# Fitting an antibody to the helices of cytochrome b562

An arginine stood out on the helical face of Flavobacterium cytochrome b562. Its long, positively charged side chain offered both a surface to lean against and a tip rich in hydrogen-bond donors, and both chains of the starting antibody Fv reached for it.

The target sequence: MKFVKFAVAIVAFLAFQNLQAQSATAKWAPLNEYHELLSKTFHPAEGGNLTPIKNSHDALVQKSEALDVTTMPADLKTSKAVENIAVLQKLTKKLSELITNRAPDVEIMRTFQNVHDVFHRIEESCNHPNR

The starting antibody: VH: QVQLVQSGAEVKKPGASVKVSCKASGYTSTSYIIEWVRQAPRQGLEWMGEILTKGRLQRLNQKFKDRVTMTRDTSTSTVYMELSSLRSEDTAVYYCARLQGVSGLDYWGQGTLVTVSS VL: DIVMTQTPLSLSVTPGQPASISCRSSQSLVDSFGDISLYWYLHKPGQPPQLLIYEVSKRGSGVPDRFSGSGSGTDFTLKISRVEAEDVGVYYCMQLHQAPYTFGGGTKVEIK

Every structure and binding outcome here was predicted by computer, and none was measured. Antibody residues carry H: for the heavy chain or L: for the light chain, numbered sequentially along each, while target residues have no prefix.

That arginine, Arg110, initially lay against H:Ile33 and H:Leu99 and hydrogen-bonded to L:Tyr101 and the backbone of L:Leu96. Elsewhere, light-chain aspartates paired with the target's Lys90 and Lys94. Each variant was made from the best design so far, the incumbent, and compared with it.

## 1. Tyrosine at L:31

When tyrosine went in place of L:Asp31, predicted affinity fell sharply. The aspartate, in CDR-L1, had formed a salt bridge with Lys94. With tyrosine, the antibody could not be placed reliably, so its new contacts were unknown. Losing the negative charge opposite the lysine was a likely cause.

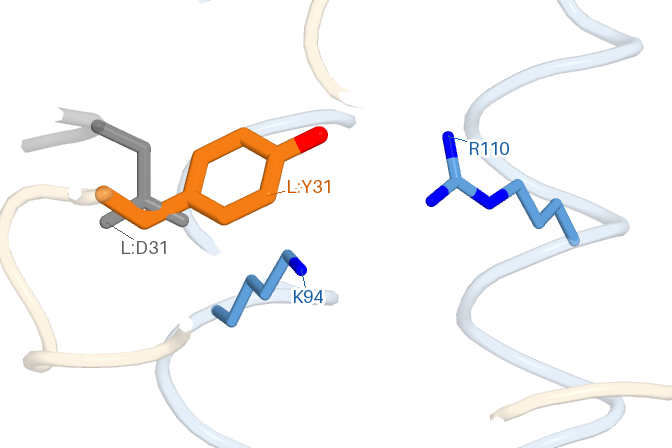
Tyrosine (orange) in place of L:Asp31 (gray), with the target's Lys94 and Arg110 in blue. In every panel, a dashed line is a polar contact in that particular model; some don't hold up in repeat predictions, and the text doesn't count them.

## 2. Leucine at H:101

Leucine in place of H:Gly101 greatly weakened predicted binding. The glycine, in CDR-H3, had only grazed Asn114. Leucine pressed against Leu91 and Asn114, and its backbone hydrogen-bonded to the latter. However, L:Leu96 lost its bond to Arg110, and H:Lys54 replaced H:Ser31 against Glu46. The added bulk may have unsettled the surrounding interface.

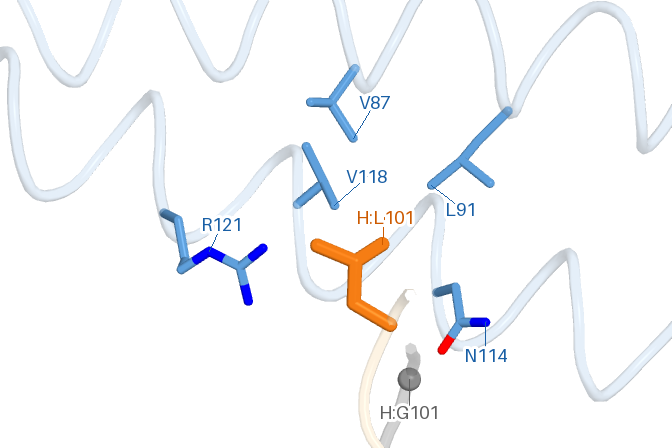
Leucine in place of H:Gly101, with target residues including Val87, Leu91 and Asn114.

## 3. Isoleucine at H:59

With isoleucine in place of H:Arg59, computed binding went down steeply. This CDR-H2 arginine had rested against Val106 and Glu107, making a salt bridge with the glutamate. No trustworthy arrangement emerged for the variant. Isoleucine, shorter and uncharged, probably could not supply the reach or the attraction that arginine had provided.

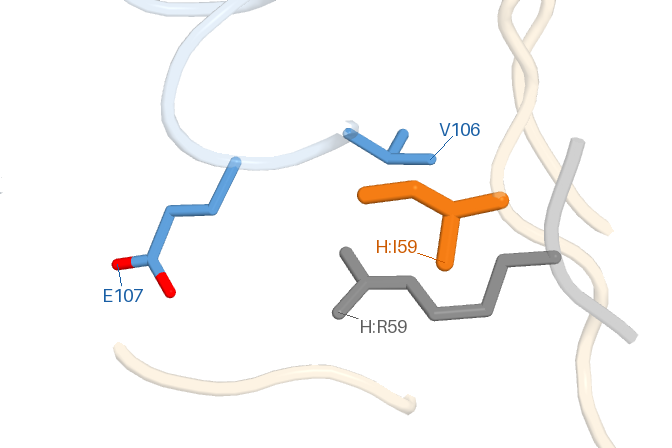
Isoleucine in place of H:Arg59, with the target's Val106 and Glu107.

## 4. Serine at H:101

When serine went in place of H:Gly101, predicted affinity held about level. Serine made fuller contact with Asn114 than glycine had. A small side chain apparently fitted here, but it brought no clear advantage, and the starting design remained the incumbent.

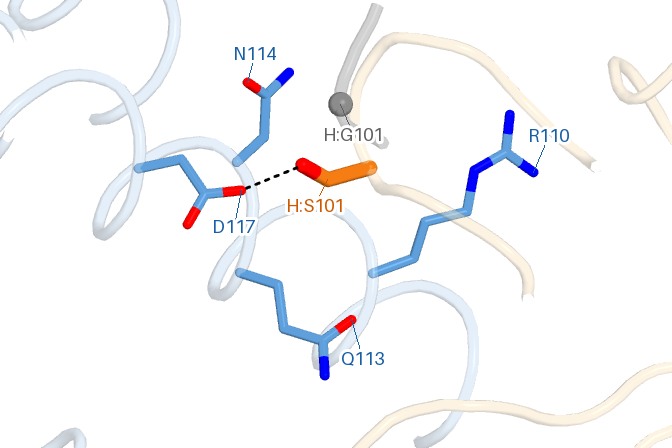
Serine in place of H:Gly101, with the target's Arg110, Gln113, Asn114 and Asp117.

## 5. Methionine at H:101

Methionine in place of H:Gly101 weakened modelled binding. It too settled against Asn114, and as with leucine, the backbone bond from L:Leu96 to Arg110 disappeared. Together, the edits at this position suggested limited room, with flexible methionine perhaps easier to accommodate than branched leucine.

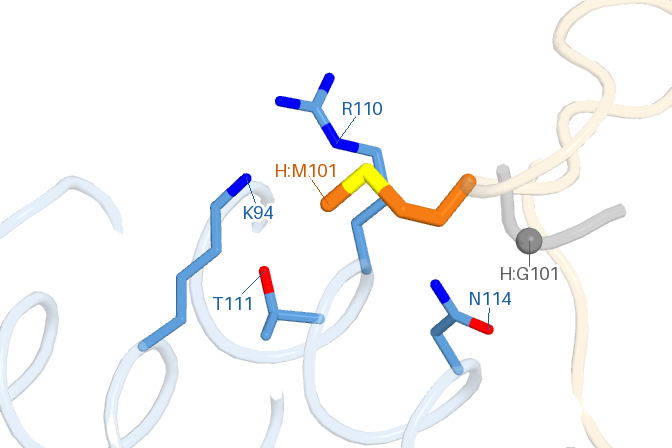
Methionine in place of H:Gly101, with the target's Lys94, Arg110, Thr111 and Asn114.

## 6. Glycine at H:31

With glycine in place of H:Ser31, predicted binding stayed roughly put. The CDR-H1 serine had leaned on Glu46 and hydrogen-bonded through its backbone to Gln113, whereas glycine merely brushed both. Those contacts seemed dispensable in this setting, but with nothing gained, serine stayed.

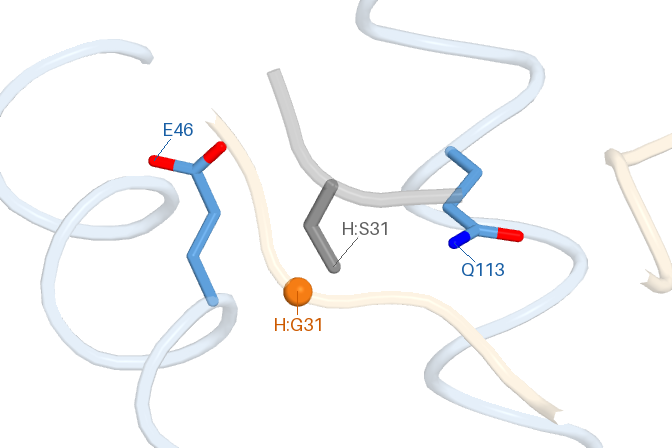
Glycine in place of H:Ser31, with the target's Glu46 and Gln113.

## 7. Tryptophan at L:33

When tryptophan went in place of L:Phe33, computed affinity hardly moved. Phenylalanine had lain across Lys90, Lys93, Lys94 and Glu97, whose hydrocarbon stems can support an aromatic ring despite their charged tips. Tryptophan covered the same residues and added a hydrogen bond to Glu97. That bond may have done little more than replace one to water, and the edit was not kept.

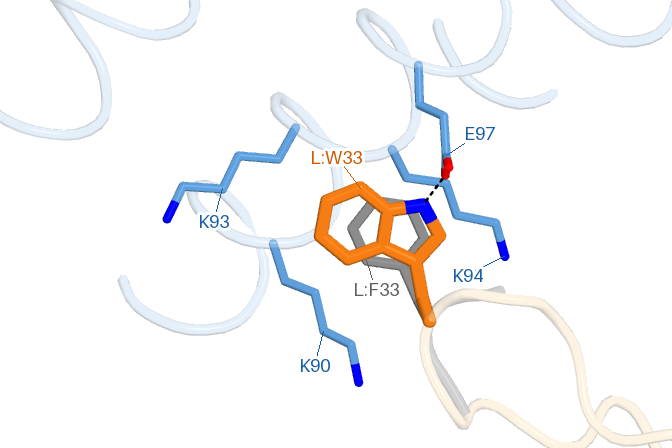
Tryptophan in place of L:Phe33, with the target's Lys90, Lys93, Lys94 and Glu97.

## 8. Serine at H:99

Serine in place of H:Leu99 strengthened predicted binding, and this variant became the incumbent. Where the CDR-H3 leucine had simply touched Arg110, serine hydrogen-bonded to it. A small hydroxyl plausibly suited the charged arginine better than a greasy branch did.

The antibody also shifted on the target. H:Ser31 moved from Glu46 to Gln113, H:Tyr32 met Glu46, and the backbone of H:Thr30 bonded to Gln113. Meanwhile H:Glu50 left Val106 and L:Leu96 released Arg110, so that backbone bond was evidently not essential.

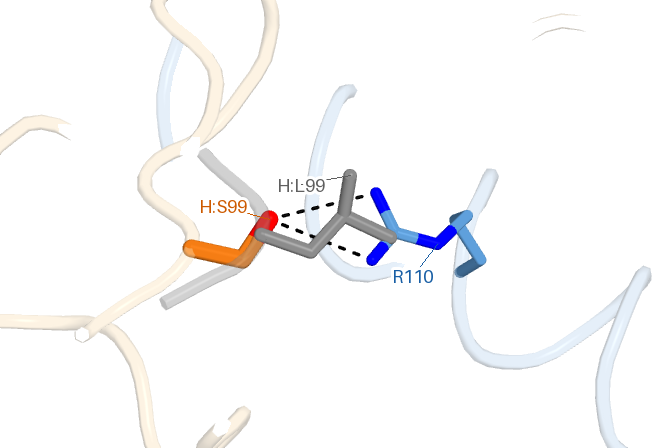
Serine in place of H:Leu99, with the target's Arg110.

## 9. Serine at H:53

With serine in place of H:Thr53, modelled binding went up, and the edit joined H:Ser99 in the incumbent. The CDR-H2 threonine had touched Glu46, Gly48 and Met109, while serine kept no consistent contact. H:Ser31 returned to Glu46 and hydrogen-bonded to its backbone, and H:Glu50 regained Val106. The recently acquired contacts of H:Thr30 and H:Tyr32 vanished. Removing a methyl group may have let neighbouring residues sit more comfortably.

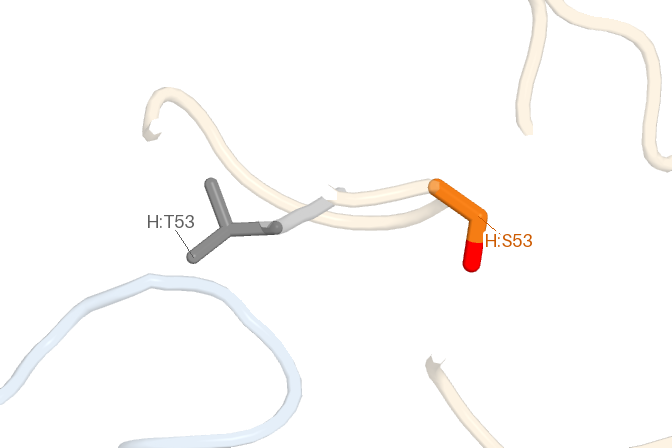
Serine in place of H:Thr53, with the previous binder laid onto the new pose and no target residue close enough to draw.

## 10. Alanine at H:102

When alanine went in place of H:Val102, predicted affinity was little changed. Valine's backbone bond to Asn114 gave way to a glancing touch, and H:Leu57 lost Gly48 and Leu50. However, H:Ile33 reached Gln113 and H:Ser53 bonded to the backbone of Ala45. Gains and losses may have cancelled, and the incumbent kept valine.

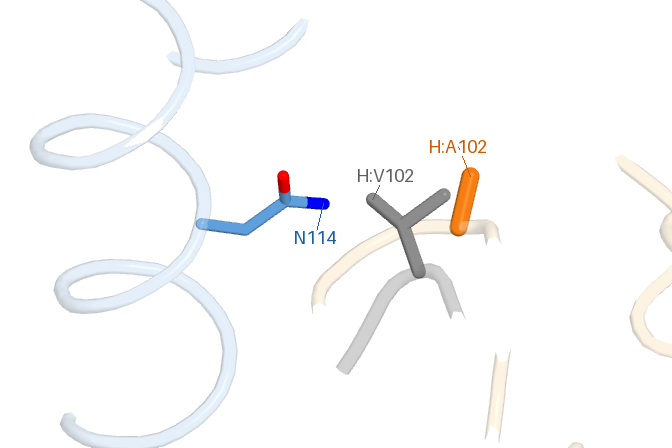
Alanine in place of H:Val102, with the target's Asn114.

## 11. Threonine at H:31

Threonine in place of H:Ser31 weakened computed binding. It still touched Glu46 and kept its backbone bond to Gln113, but lacked serine's hydrogen bond to the Glu46 backbone. Although both side chains carry a hydroxyl, threonine's extra methyl may have made it harder to position.

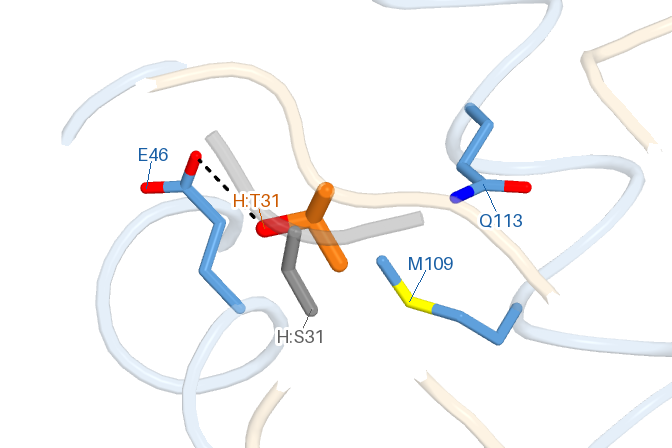
Threonine in place of H:Ser31, with the target's Glu46, Met109 and Gln113.

## 12. Tryptophan at H:31

With tryptophan in place of H:Ser31, predicted binding went down. The large ring spread over Phe42, Glu46, Met109 and Gln113 and hydrogen-bonded to Glu46. Yet serine's bonds to the Glu46 backbone and to Gln113 were gone, and L:Tyr101 no longer rested against Arg110. Broader coverage apparently did not repay the disturbance.

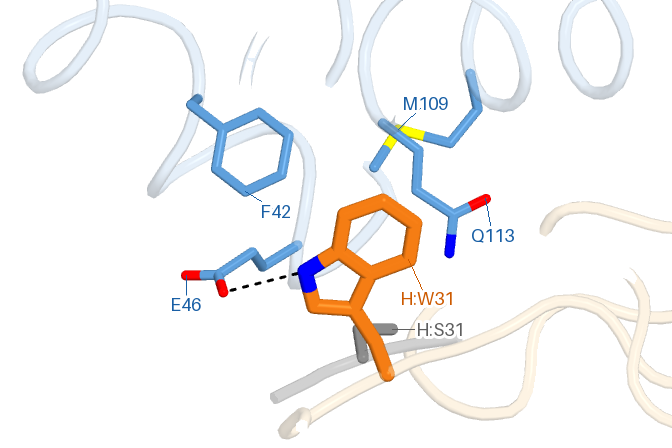
Tryptophan in place of H:Ser31, with the target's Phe42, Glu46, Met109 and Gln113.

## 13. Glutamine at H:31

When glutamine went in place of H:Ser31, modelled affinity fell. Glutamine preserved serine's hydrogen bonds and also reached Met109, but H:Leu57 came away from Gly48 and Met109, and L:Tyr101 stopped leaning on Arg110. Since glycine had been tolerated in the starting design, size seemed a better explanation for this position's results than hydrogen bonding.

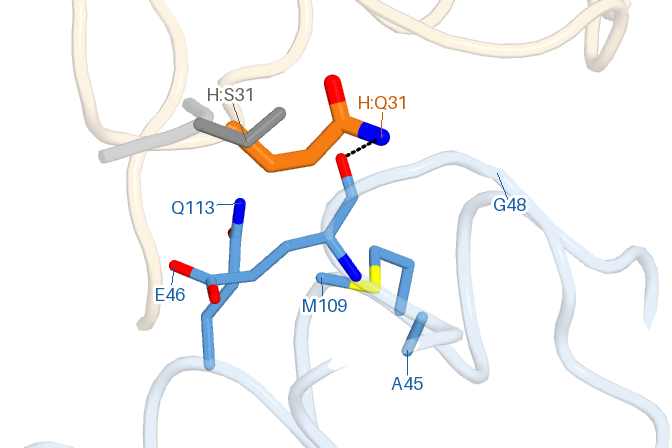
Glutamine in place of H:Ser31, with target residues including Glu46, Met109 and Gln113.

## 14. Arginine at H:33

Arginine in place of H:Ile33 severely weakened predicted binding. Isoleucine had offered Arg110 an uncharged surface. The new arginine hydrogen-bonded to Gln113, Asn114 and the Arg110 backbone, but it also brought a positive charge close to Arg110's own. Repulsion probably outweighed the new bonds, and lost contacts, including H:Glu50 with Val106, may have added to the cost.

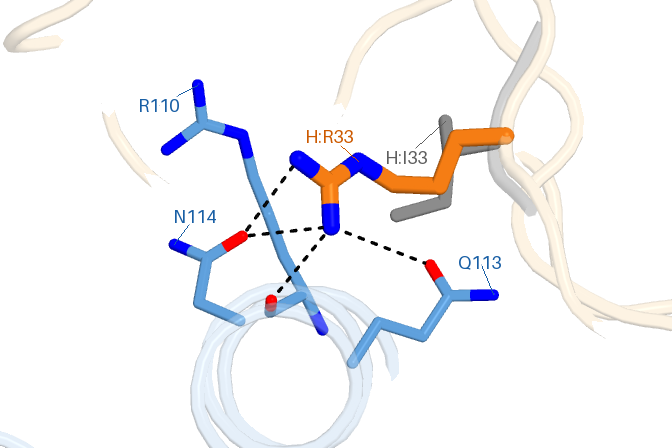
Arginine in place of H:Ile33, with the previous binder laid onto the new pose beside the target's Arg110, Gln113 and Asn114.

## 15. Tyrosine at H:100

With tyrosine in place of H:Gln100, computed binding went up, making this variant the incumbent. Glutamine had hydrogen-bonded to Asp117, whereas tyrosine lay against both Asp117 and Arg121. Aromatic rings often pair well with arginine's flat tip, which may have helped here.

A shift in the antibody's position could also have contributed. H:Ile33 met Gln113, H:Leu52 met Val106, and H:Ser31 traded its bond to the Glu46 backbone for a side-chain bond to Gln113. H:Glu50 left Val106, and H:Leu57 left Gly48.

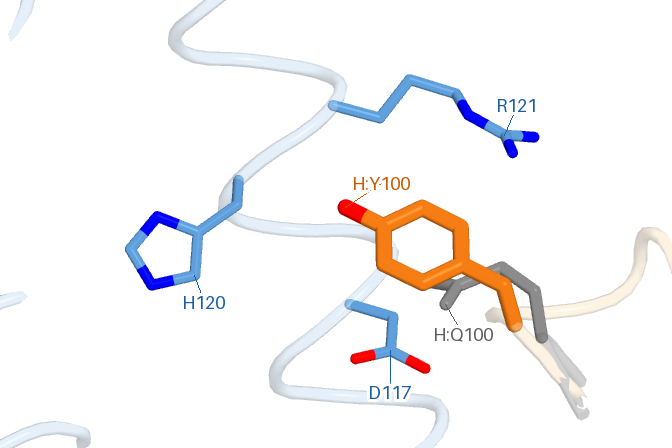
Tyrosine in place of H:Gln100, with the previous binder laid onto the new pose beside the target's Asp117, His120 and Arg121.

## What this target wants

The best design combined H:Ser53, H:Ser99 and H:Tyr100. Its predicted binding was far stronger than that of the starting antibody, and its interface was modelled with confidence.

The final sequence: VH: QVQLVQSGAEVKKPGASVKVSCKASGYTSTSYIIEWVRQAPRQGLEWMGEILSKGRLQRLNQKFKDRVTMTRDTSTSTVYMELSSLRSEDTAVYYCARSYGVSGLDYWGQGTLVTVSS VL: DIVMTQTPLSLSVTPGQPASISCRSSQSLVDSFGDISLYWYLHKPGQPPQLLIYEVSKRGSGVPDRFSGSGSGTDFTLKISRVEAEDVGVYYCMQLHQAPYTFGGGTKVEIK

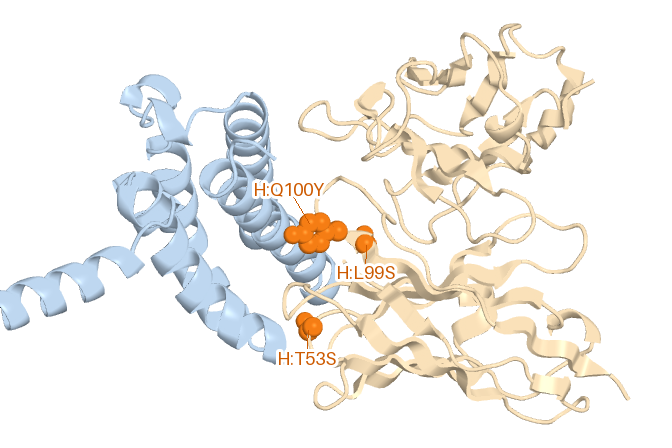
The whole final complex, with the target pale blue, the binder pale orange and the side chains changed from the start as orange spheres.

The predictions favored polar and acidic partners for Arg110. In the final complex, H:Ser99 and L:Tyr101 hydrogen-bonded to it and H:Glu35 and H:Glu50 formed salt bridges, while H:Ile33 and H:Leu52 supplied nonpolar support. At Lys90 and Lys94, the favored arrangement combined the negative charges of L:Asp31 and L:Asp35 with an aromatic ring at L:33. Another ring, at H:100, suited Asp117 and Arg121. Small side chains did best at H:31, H:53 and H:101.

The predictions also favored keeping arginine at H:59, although its salt bridge to Glu107 was absent from the final complex, leaving its role there uncertain. They argued against removing the acid at L:31, placing a positive charge beside Arg110 at H:33, or adding bulk at H:31 or H:101, even when a larger side chain touched more of the target.